Side-chain edits in a minibinder against a Mu Gp45 domain protein

The target was a bacteriophage Mu Gp45 N-terminal domain-containing protein from Hyphomicrobiales.

Target sequence: MDNETAGKIRGIVRRATLKNIKDDGQTQTASVEVAEGVWRDDVEILQPYGFASHTPEDGALAVVLAVGSDESDLVVLPVANPSKRLGKLGEGDVGLYGRHGDRVTISDGGTIELQAGESVSIKIGGVTFVVSAEGVDITGGHVKHNGKNIGDTHIHGGVVEGSDDTDVPSN

Starting binder sequence: SNNERYSAEEIRQVREFVELLVEDGYSIQEIIQIARNQIAMWELELNGPDAPLLTPRQRRRYQAALRFLRLMLRLAEEAARQ

Computed backbone of the complex, before any changes:
Amino acid sequence: MDNETAGKIRGIVRRATLKNIKDDGQTQTASVEVAEGVWRDDVEILQPYGFASHTPEDGALAVVLAVGSDESDLVVLPVANPSKRLGKLGEGDVGLYGRHGDRVTISDGGTIELQAGESVSIKIGGVTFVVSAEGVDITGGHVKHNGKNIGDTHIHGGVVEGSDDTDVPSN
Amino acid sequence: SNNERYSAEEIRQVREFVELLVEDGYSIQEIIQIARNQIAMWELELNGPDAPLLTPRQRRRYQAALRFLRLMLRLAEEAARQ
């Protein structure tokens, strides 16, 4: 069998059928099982502007489409990975997530939450704000409250010079 | 009759996909929302300011994605009406 057999695409749904996902070219591509034991290589995974993912192959649920009913022109829509999805959201909630449960969620009640197992970082040039198991670490710039520097280079005025200096922050 | 028709095979395949999503724990409302969001994103690609830069091949591929998603939405909405 040849084109006709390969053209019988069961190809609307394939659970865990993506292999060799490559994300280093101009498009993301994968090998797709289009029928039992029949694979097509280098099939483009369509991703719209502004959102990108590299799904784990284990558990991937993708749609394979024959463009214009041309069975030689296949694309993949990355639809789901049910075994790794961010589930149990309430009605109206949204979220972005990774396979280990790291997430950015917006609840219908107005909470925005960032949850990560290692760290959350905000960076602009040489200024960083990092939250991790070690605490909060701020590098560069200043830390200000109402325009007043409260960071490591803050100063106090309104003192009369004596013979002693204050100690550095001890804690 | 109409260019917007879907073949019986397309309908069966997309219905099976909707059923697989439900089997995997998605609610019908989640499926509707997924379809609506993705349709909006692909419509922006096809009709937005950078659409003239699309090659004919890219345009056909994005149109195929839209065709699938629109059918998925129709079938999910039908399922929601029990």

All structures and binding effects described here came from computation rather than from experiment.

1. The first variant changed Glu45 to Ala in the binder's second helix. The glutamate had rested against target Pro48 and formed a hydrogen bond to the backbone of target Tyr49. The edit was predicted to be beneficial and was carried forward. Ala45 made no steady contact, but in the binder's first helix Glu10 and Gln13 gained hydrogen bonds to the backbones of target Ile9 and Gly11, while Phe17 lost touch with target Val63. Holding a carboxylate against this largely nonpolar loop may have cost more than its hydrogen bond returned.

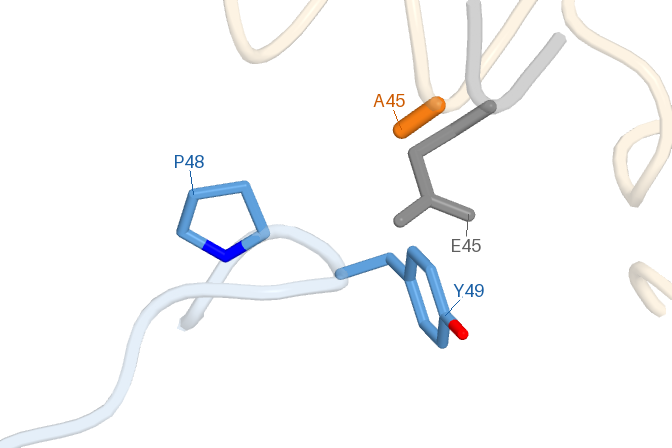
Binder Glu45 to Ala beside target Pro48 and Tyr49, with the old side chain in gray, the new one in orange and the target's residues in blue. In every panel, a dashed line is a polar contact in that particular model; only those that persist from model to model count as bonds in the text.

2. In the binder's third helix, the edit Tyr62 to His replaced a ring that had packed against target Leu46. It was predicted to be deleterious and was dropped. The histidine only grazed Leu46, and the new first-helix contacts with target Ile9 and Gly11 disappeared, although binder Phe17 regained target Val63. The smaller, more polar ring probably covered the leucine less well.

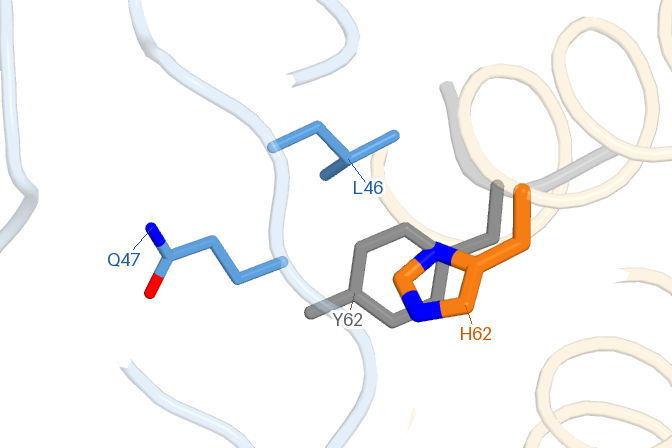
Binder Tyr62 to His, with target Leu46 and Gln47.

3. Leu20 to Tyr altered a residue in the binder's first helix that had lightly brushed target Arg14 and Arg15. Relative to the best design so far, the predicted effect was deleterious. Tyr20 did lie against Arg15, but its helix traded contacts, gaining them at target Val13 and Val63 and losing them at Ile9 and Gly11. Accommodating the larger ring may have made this an unfavorable exchange.

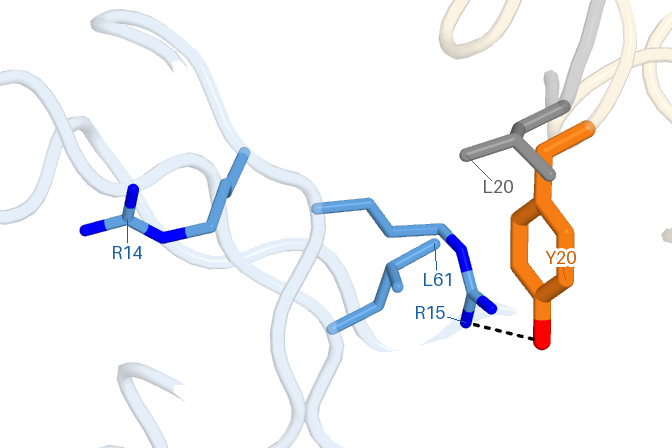
Binder Leu20 to Tyr, near target Arg14, Arg15 and Leu61.

4. This variant combined Asp24 to Leu, Glu30 to Tyr and Arg67 to Pro, one in each binder helix. Asp24 had formed a salt bridge with target Arg15 and touched target Pro82, Glu30 had paired with target Arg85, and Arg67 had lain against target Lys8 and Ile9. The combination was predicted to be strongly deleterious, and the binder could not be placed reliably on the target. Removing two salt bridges and putting a proline into a helix were both plausible causes, but the effects could not be separated.

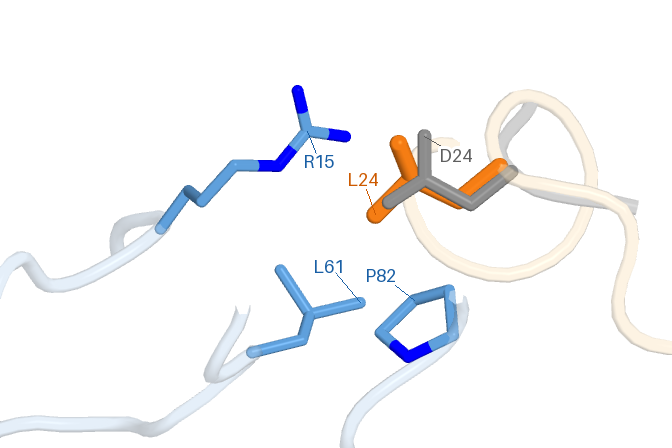
Binder Asp24 to Leu, with the variant overlaid on the earlier design's pose beside target Arg15, Leu61 and Pro82.

5. Val22 to Arg and Asp24 to Glu, in the binder's first helix, were made together with Tyr62 to His in the third. Val22 had no lasting target contact, Asp24 had engaged target Arg15 and Pro82, and Tyr62 had covered target Leu46. The set was predicted to be beneficial, and all three edits were kept. Glu24 preserved the aspartate's contacts and also reached target Leu61, whereas Arg22 stayed off the interface and His62 just skimmed target Gln47. The extra methylene of glutamate offered a possible explanation, especially as His62 alone had been unfavorable, but this variant could not assign credit to any one edit.

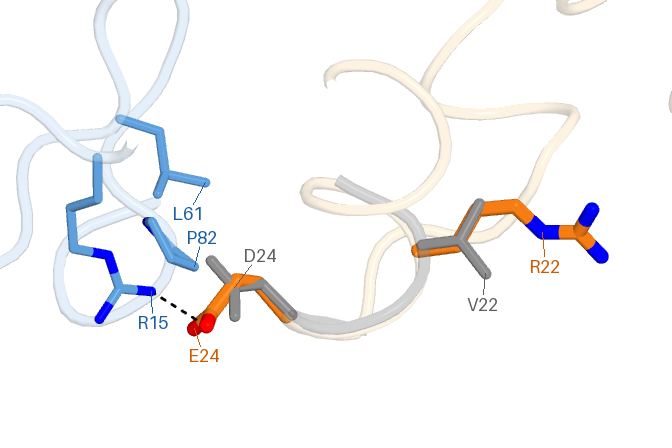
Binder Asp24 to Glu and Val22 to Arg, with target Arg15, Leu61 and Pro82.

6. The edit Tyr26 to Leu fell in the loop after the binder's first helix, where the tyrosine had touched target Ala80, Pro82 and Arg85. A beneficial effect was predicted, making this the best design so far. Leu26 retained only the contact with Pro82. Elsewhere, binder Glu10, Val14 and His62 gained packing against target Ile12, Val13 and Pro48, respectively, while losses included the salt bridge from binder Arg57 to target Asp73. The smaller side chain may have let the binder settle more favorably across the whole site.

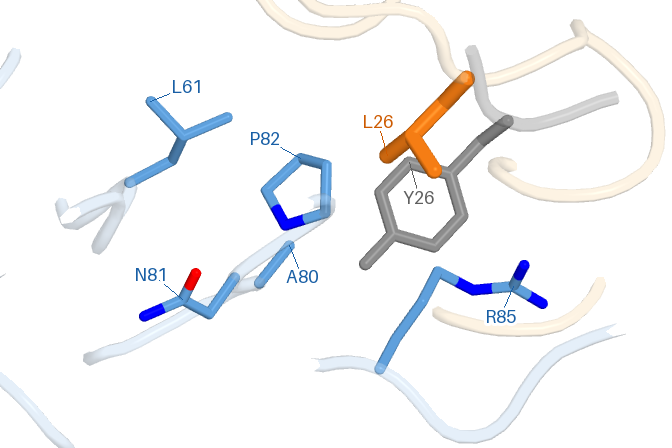
Binder Tyr26 to Leu, among target Leu61, Ala80, Asn81, Pro82 and Arg85.

7. Gln63 to Arg changed a position in the binder's third helix that had no regular partner on the target. The edit was predicted to be neutral and was not retained. Arginine found no partner either, and little changed elsewhere, as might be expected for a side chain outside the interface.

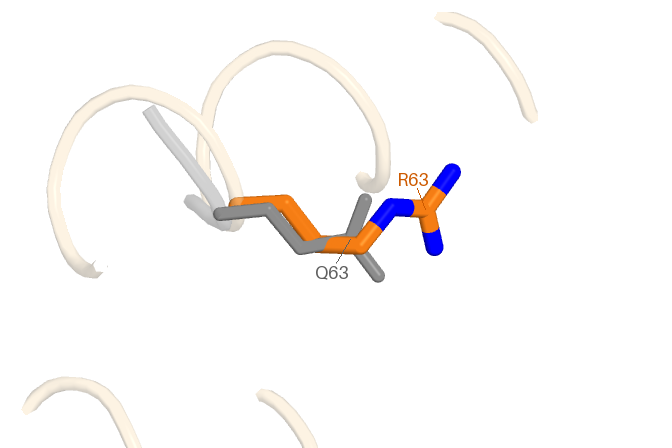
Binder Gln63 to Arg, with no target residue near enough to be drawn.

8. Ala45 to Glu restored the binder's original residue at a position where the alanine had by now come to rest against target Pro48 and Tyr49. The reversal was predicted to be severely deleterious, and no dependable bound arrangement emerged. Together with the first variant, it suggested that this target loop suited a small nonpolar neighbor better than a larger, charged one.

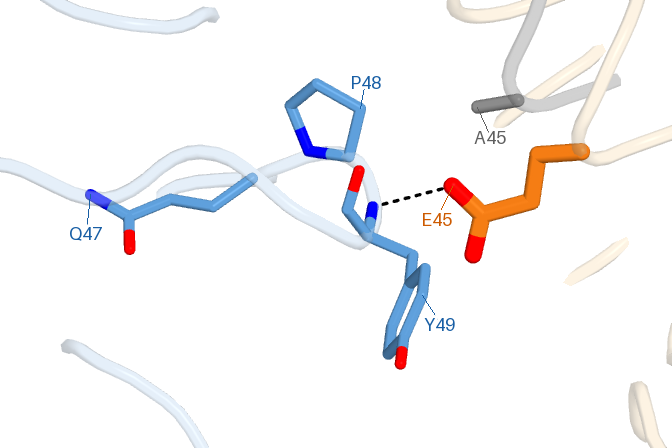
Binder Ala45 to Glu, facing target Gln47, Pro48 and Tyr49.

9. Three binder edits came together: Phe17 to Val, Leu20 to Gln and His62 to Met. Phe17 had spanned target Leu61, Ala62, Val63 and Val79, and Leu20 had leaned on target Arg15. His62 had touched target Pro48 and hydrogen-bonded to the backbone of target Tyr49. In the prediction, the combination was deleterious. Val17 contacted target Val13 and Arg14 instead of the hydrophobic patch, Gln20 stayed on Arg15, and Met62 made no steady contact. Uncovering the patch and losing the histidine's hydrogen bond could each have contributed.

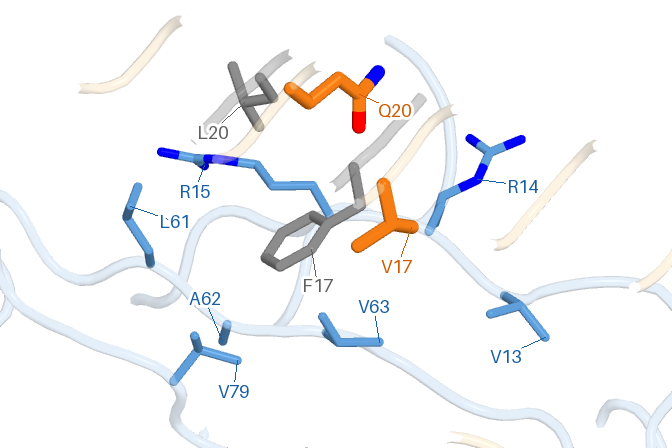
Binder Phe17 to Val and Leu20 to Gln, with target Val13, Arg14, Arg15, Leu61, Ala62, Val63 and Val79.

10. Glu24 to Lys reversed the charge of a binder residue whose only steady contact at this stage was with target Leu61. The predicted effect was neutral, and glutamate stayed. Lysine packed against the same leucine, despite bringing its positive charge close to target Arg15. This suggested that the methylene chain common to both residues mattered more here than the sign of the charge.

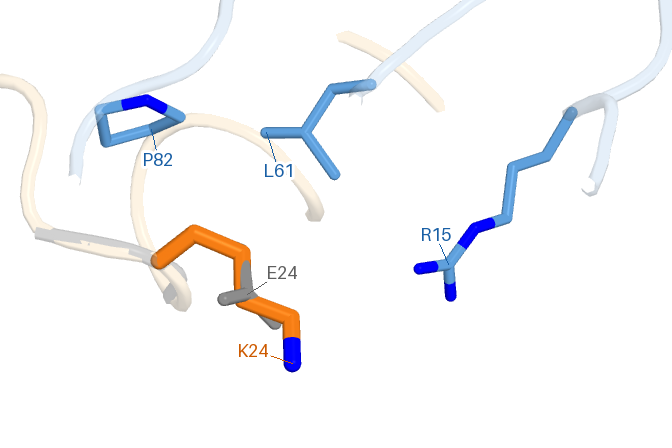
Binder Glu24 to Lys, near target Arg15, Leu61 and Pro82.

11. In the binder's second helix, Trp42 to Phe replaced an indole that had contacted target Leu46, Gln47, Pro48 and Leu77. This was predicted to be deleterious. Phenylalanine kept the three nonpolar partners but not Gln47. Nearby, binder Gln38 lost its hydrogen bond to the backbone of target Val79, and binder Leu44 parted from target Phe51. A single ring probably filled the site less completely.

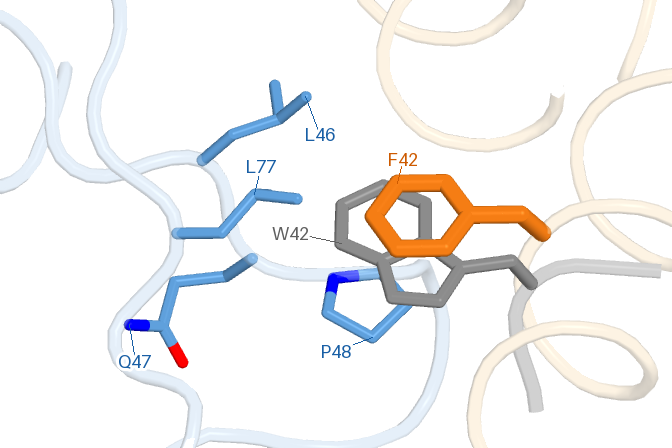
Binder Trp42 to Phe, against target Leu46, Gln47, Pro48 and Leu77.

12. The edit Trp42 to Gln acted on the same binder residue, with the same four target partners. Here the prediction was strongly deleterious, and the model gave no trustworthy placement of the binder. The order of preference, tryptophan over phenylalanine over glutamine, implied that the site called for a broad hydrophobic surface, which a flexible amide could not supply.

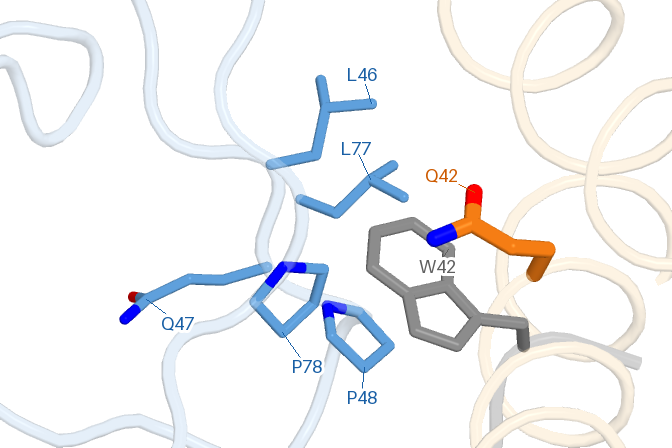
Binder Trp42 to Gln, with target Leu46, Gln47, Pro48, Leu77 and Pro78.

13. At the adjacent binder position, Met41 to His exchanged a side chain that had nestled against target Pro48 and Phe51. A large deleterious effect was predicted. The bound geometry was too uncertain for new contacts to be read, but a rigid, polar imidazole was presumably a poor substitute for pliable methionine beside two nonpolar rings.

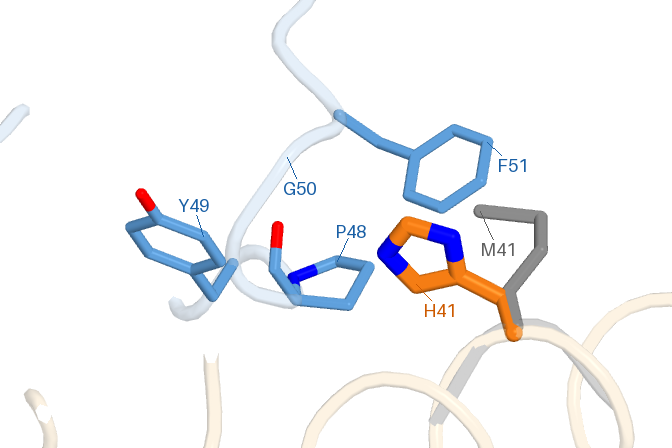
Binder Met41 to His, with the variant superimposed on the earlier design's pose near target Pro48, Tyr49, Gly50 and Phe51.

14. Glu24 to Ile changed the binder's first helix where the glutamate had lain along target Leu61. It was predicted to be highly deleterious, with no convincing model of the complex. A nonpolar neighbor was thus not enough to make a nonpolar residue favorable. Isoleucine branches close to the backbone and lacks a charged tip, and either difference from glutamate and lysine may have mattered.

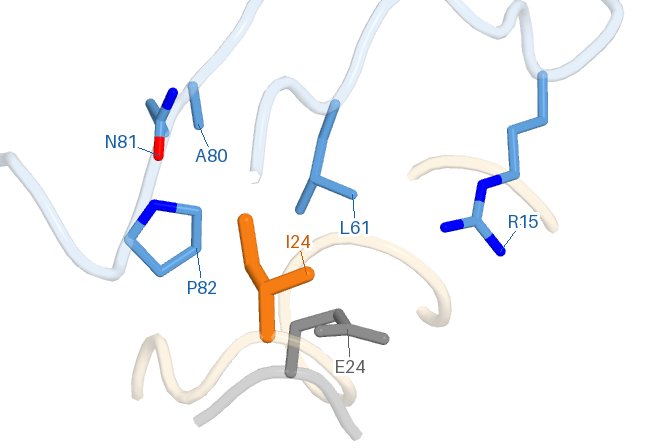
Binder Glu24 to Ile, with the variant placed in the earlier design's pose beside target Arg15, Leu61, Ala80, Asn81 and Pro82.

15. The edit Met41 to Arg revisited the binder's contact with target Pro48 and Phe51. The predicted outcome was deleterious, though less so than with histidine. Arg41 held on to Phe51 alone, and binder Ala45 and His62 lost contacts with the same target loop, although binder Arg57 recovered its salt bridge with target Asp73. Arginine's flexible stem may have partly imitated methionine, while its charged end suited the patch poorly.

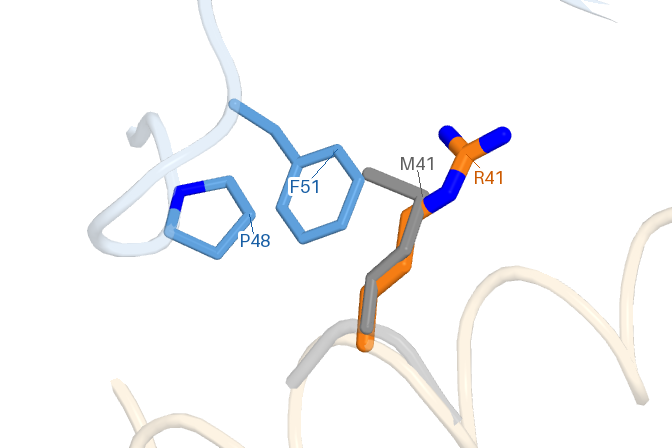
Binder Met41 to Arg, beside target Pro48 and Phe51.

16. Leu20 to Tyr was tried again, now in a binder whose leucine packed against target Arg15. This time it was predicted to be beneficial, and it was carried forward. Tyr20 touched both Arg15 and target Leu61, while binder Phe17 exchanged its contact with Leu61 for one with Arg15. In the third variant the tyrosine had not packed against Leu61, so the edits accepted in between may have positioned the ring to span both target strands.

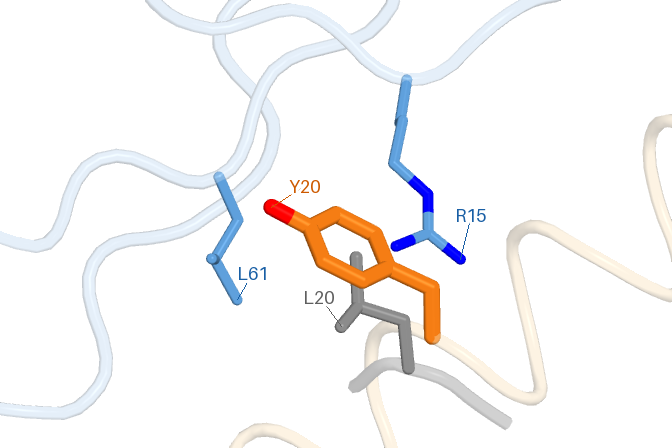
Binder Leu20 to Tyr, with target Arg15 and Leu61.

17. Glu24 to Asp shortened by one methylene a binder side chain that rested on target Leu61. The edit was predicted to be strongly deleterious and was not kept. Aspartate still touched Leu61, so the contacts did not explain the size of the effect. Since the early designs had carried aspartate here, any need for greater length probably depended on the surrounding edits.

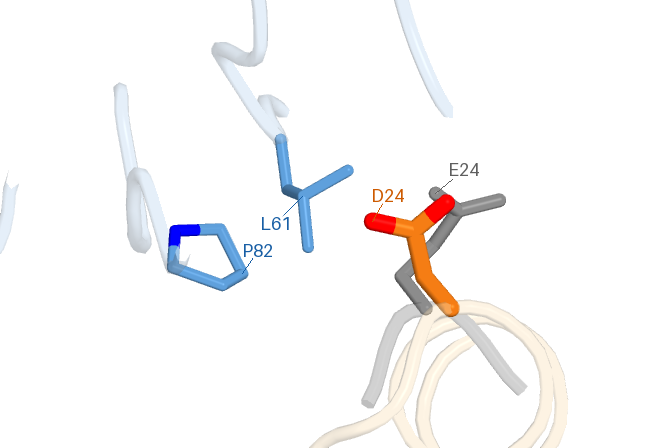
Binder Glu24 to Asp, near target Leu61 and Pro82.

The best design overall was the sixteenth variant. It carried Leu20 to Tyr, Val22 to Arg, Asp24 to Glu, Tyr26 to Leu, Glu45 to Ala and Tyr62 to His. Together these edits were predicted to be strongly beneficial relative to the starting binder, and the interface was modelled with confidence.

Final binder sequence: SNNERYSAEEIRQVREFVEYLREEGLSIQEIIQIARNQIAMWELALNGPDAPLLTPRQRRRHQAALRFLRLMLRLAEEAARQ

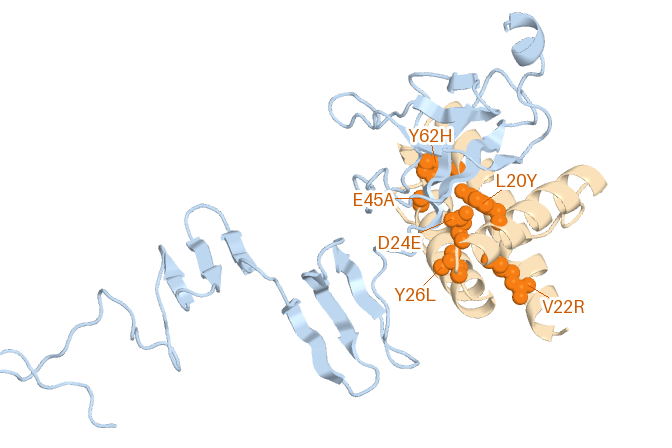
The whole final complex, with the target in pale blue, the binder in pale orange and the side chains that differ from the start as orange spheres.

The predictions favored a binder that covered the target's nonpolar surfaces with side chains of matching size. Along the target loop from Leu46 to Phe51, this meant flexible, hydrophobic Met41, large, aromatic Trp42 and small Ala45 on the binder. Over the target strands bearing Arg15, Leu61, Val63 and Val79, it meant aromatic rings at binder positions 17 and 20, although Phe17 was replaced only alongside other edits and Tyr20 helped only in the later background. Binder position 24 fared best with a long, flexible side chain ending in either charge, and position 26, beside target Pro82, fared better with leucine than with tyrosine.

Other parts of the modelled interface were never tested individually. Binder Phe68 covered target Val13, Val63, Leu65 and Leu77, binder Glu30 paired with target Arg85, and binder Arg61 paired with target Glu44 and Asp73. The changes that the predictions disfavored in the binder were polar or charged residues at 41, smaller residues at 42, glutamate at 45 and, once the neighboring edits were in place, a short or beta-branched side chain at 24.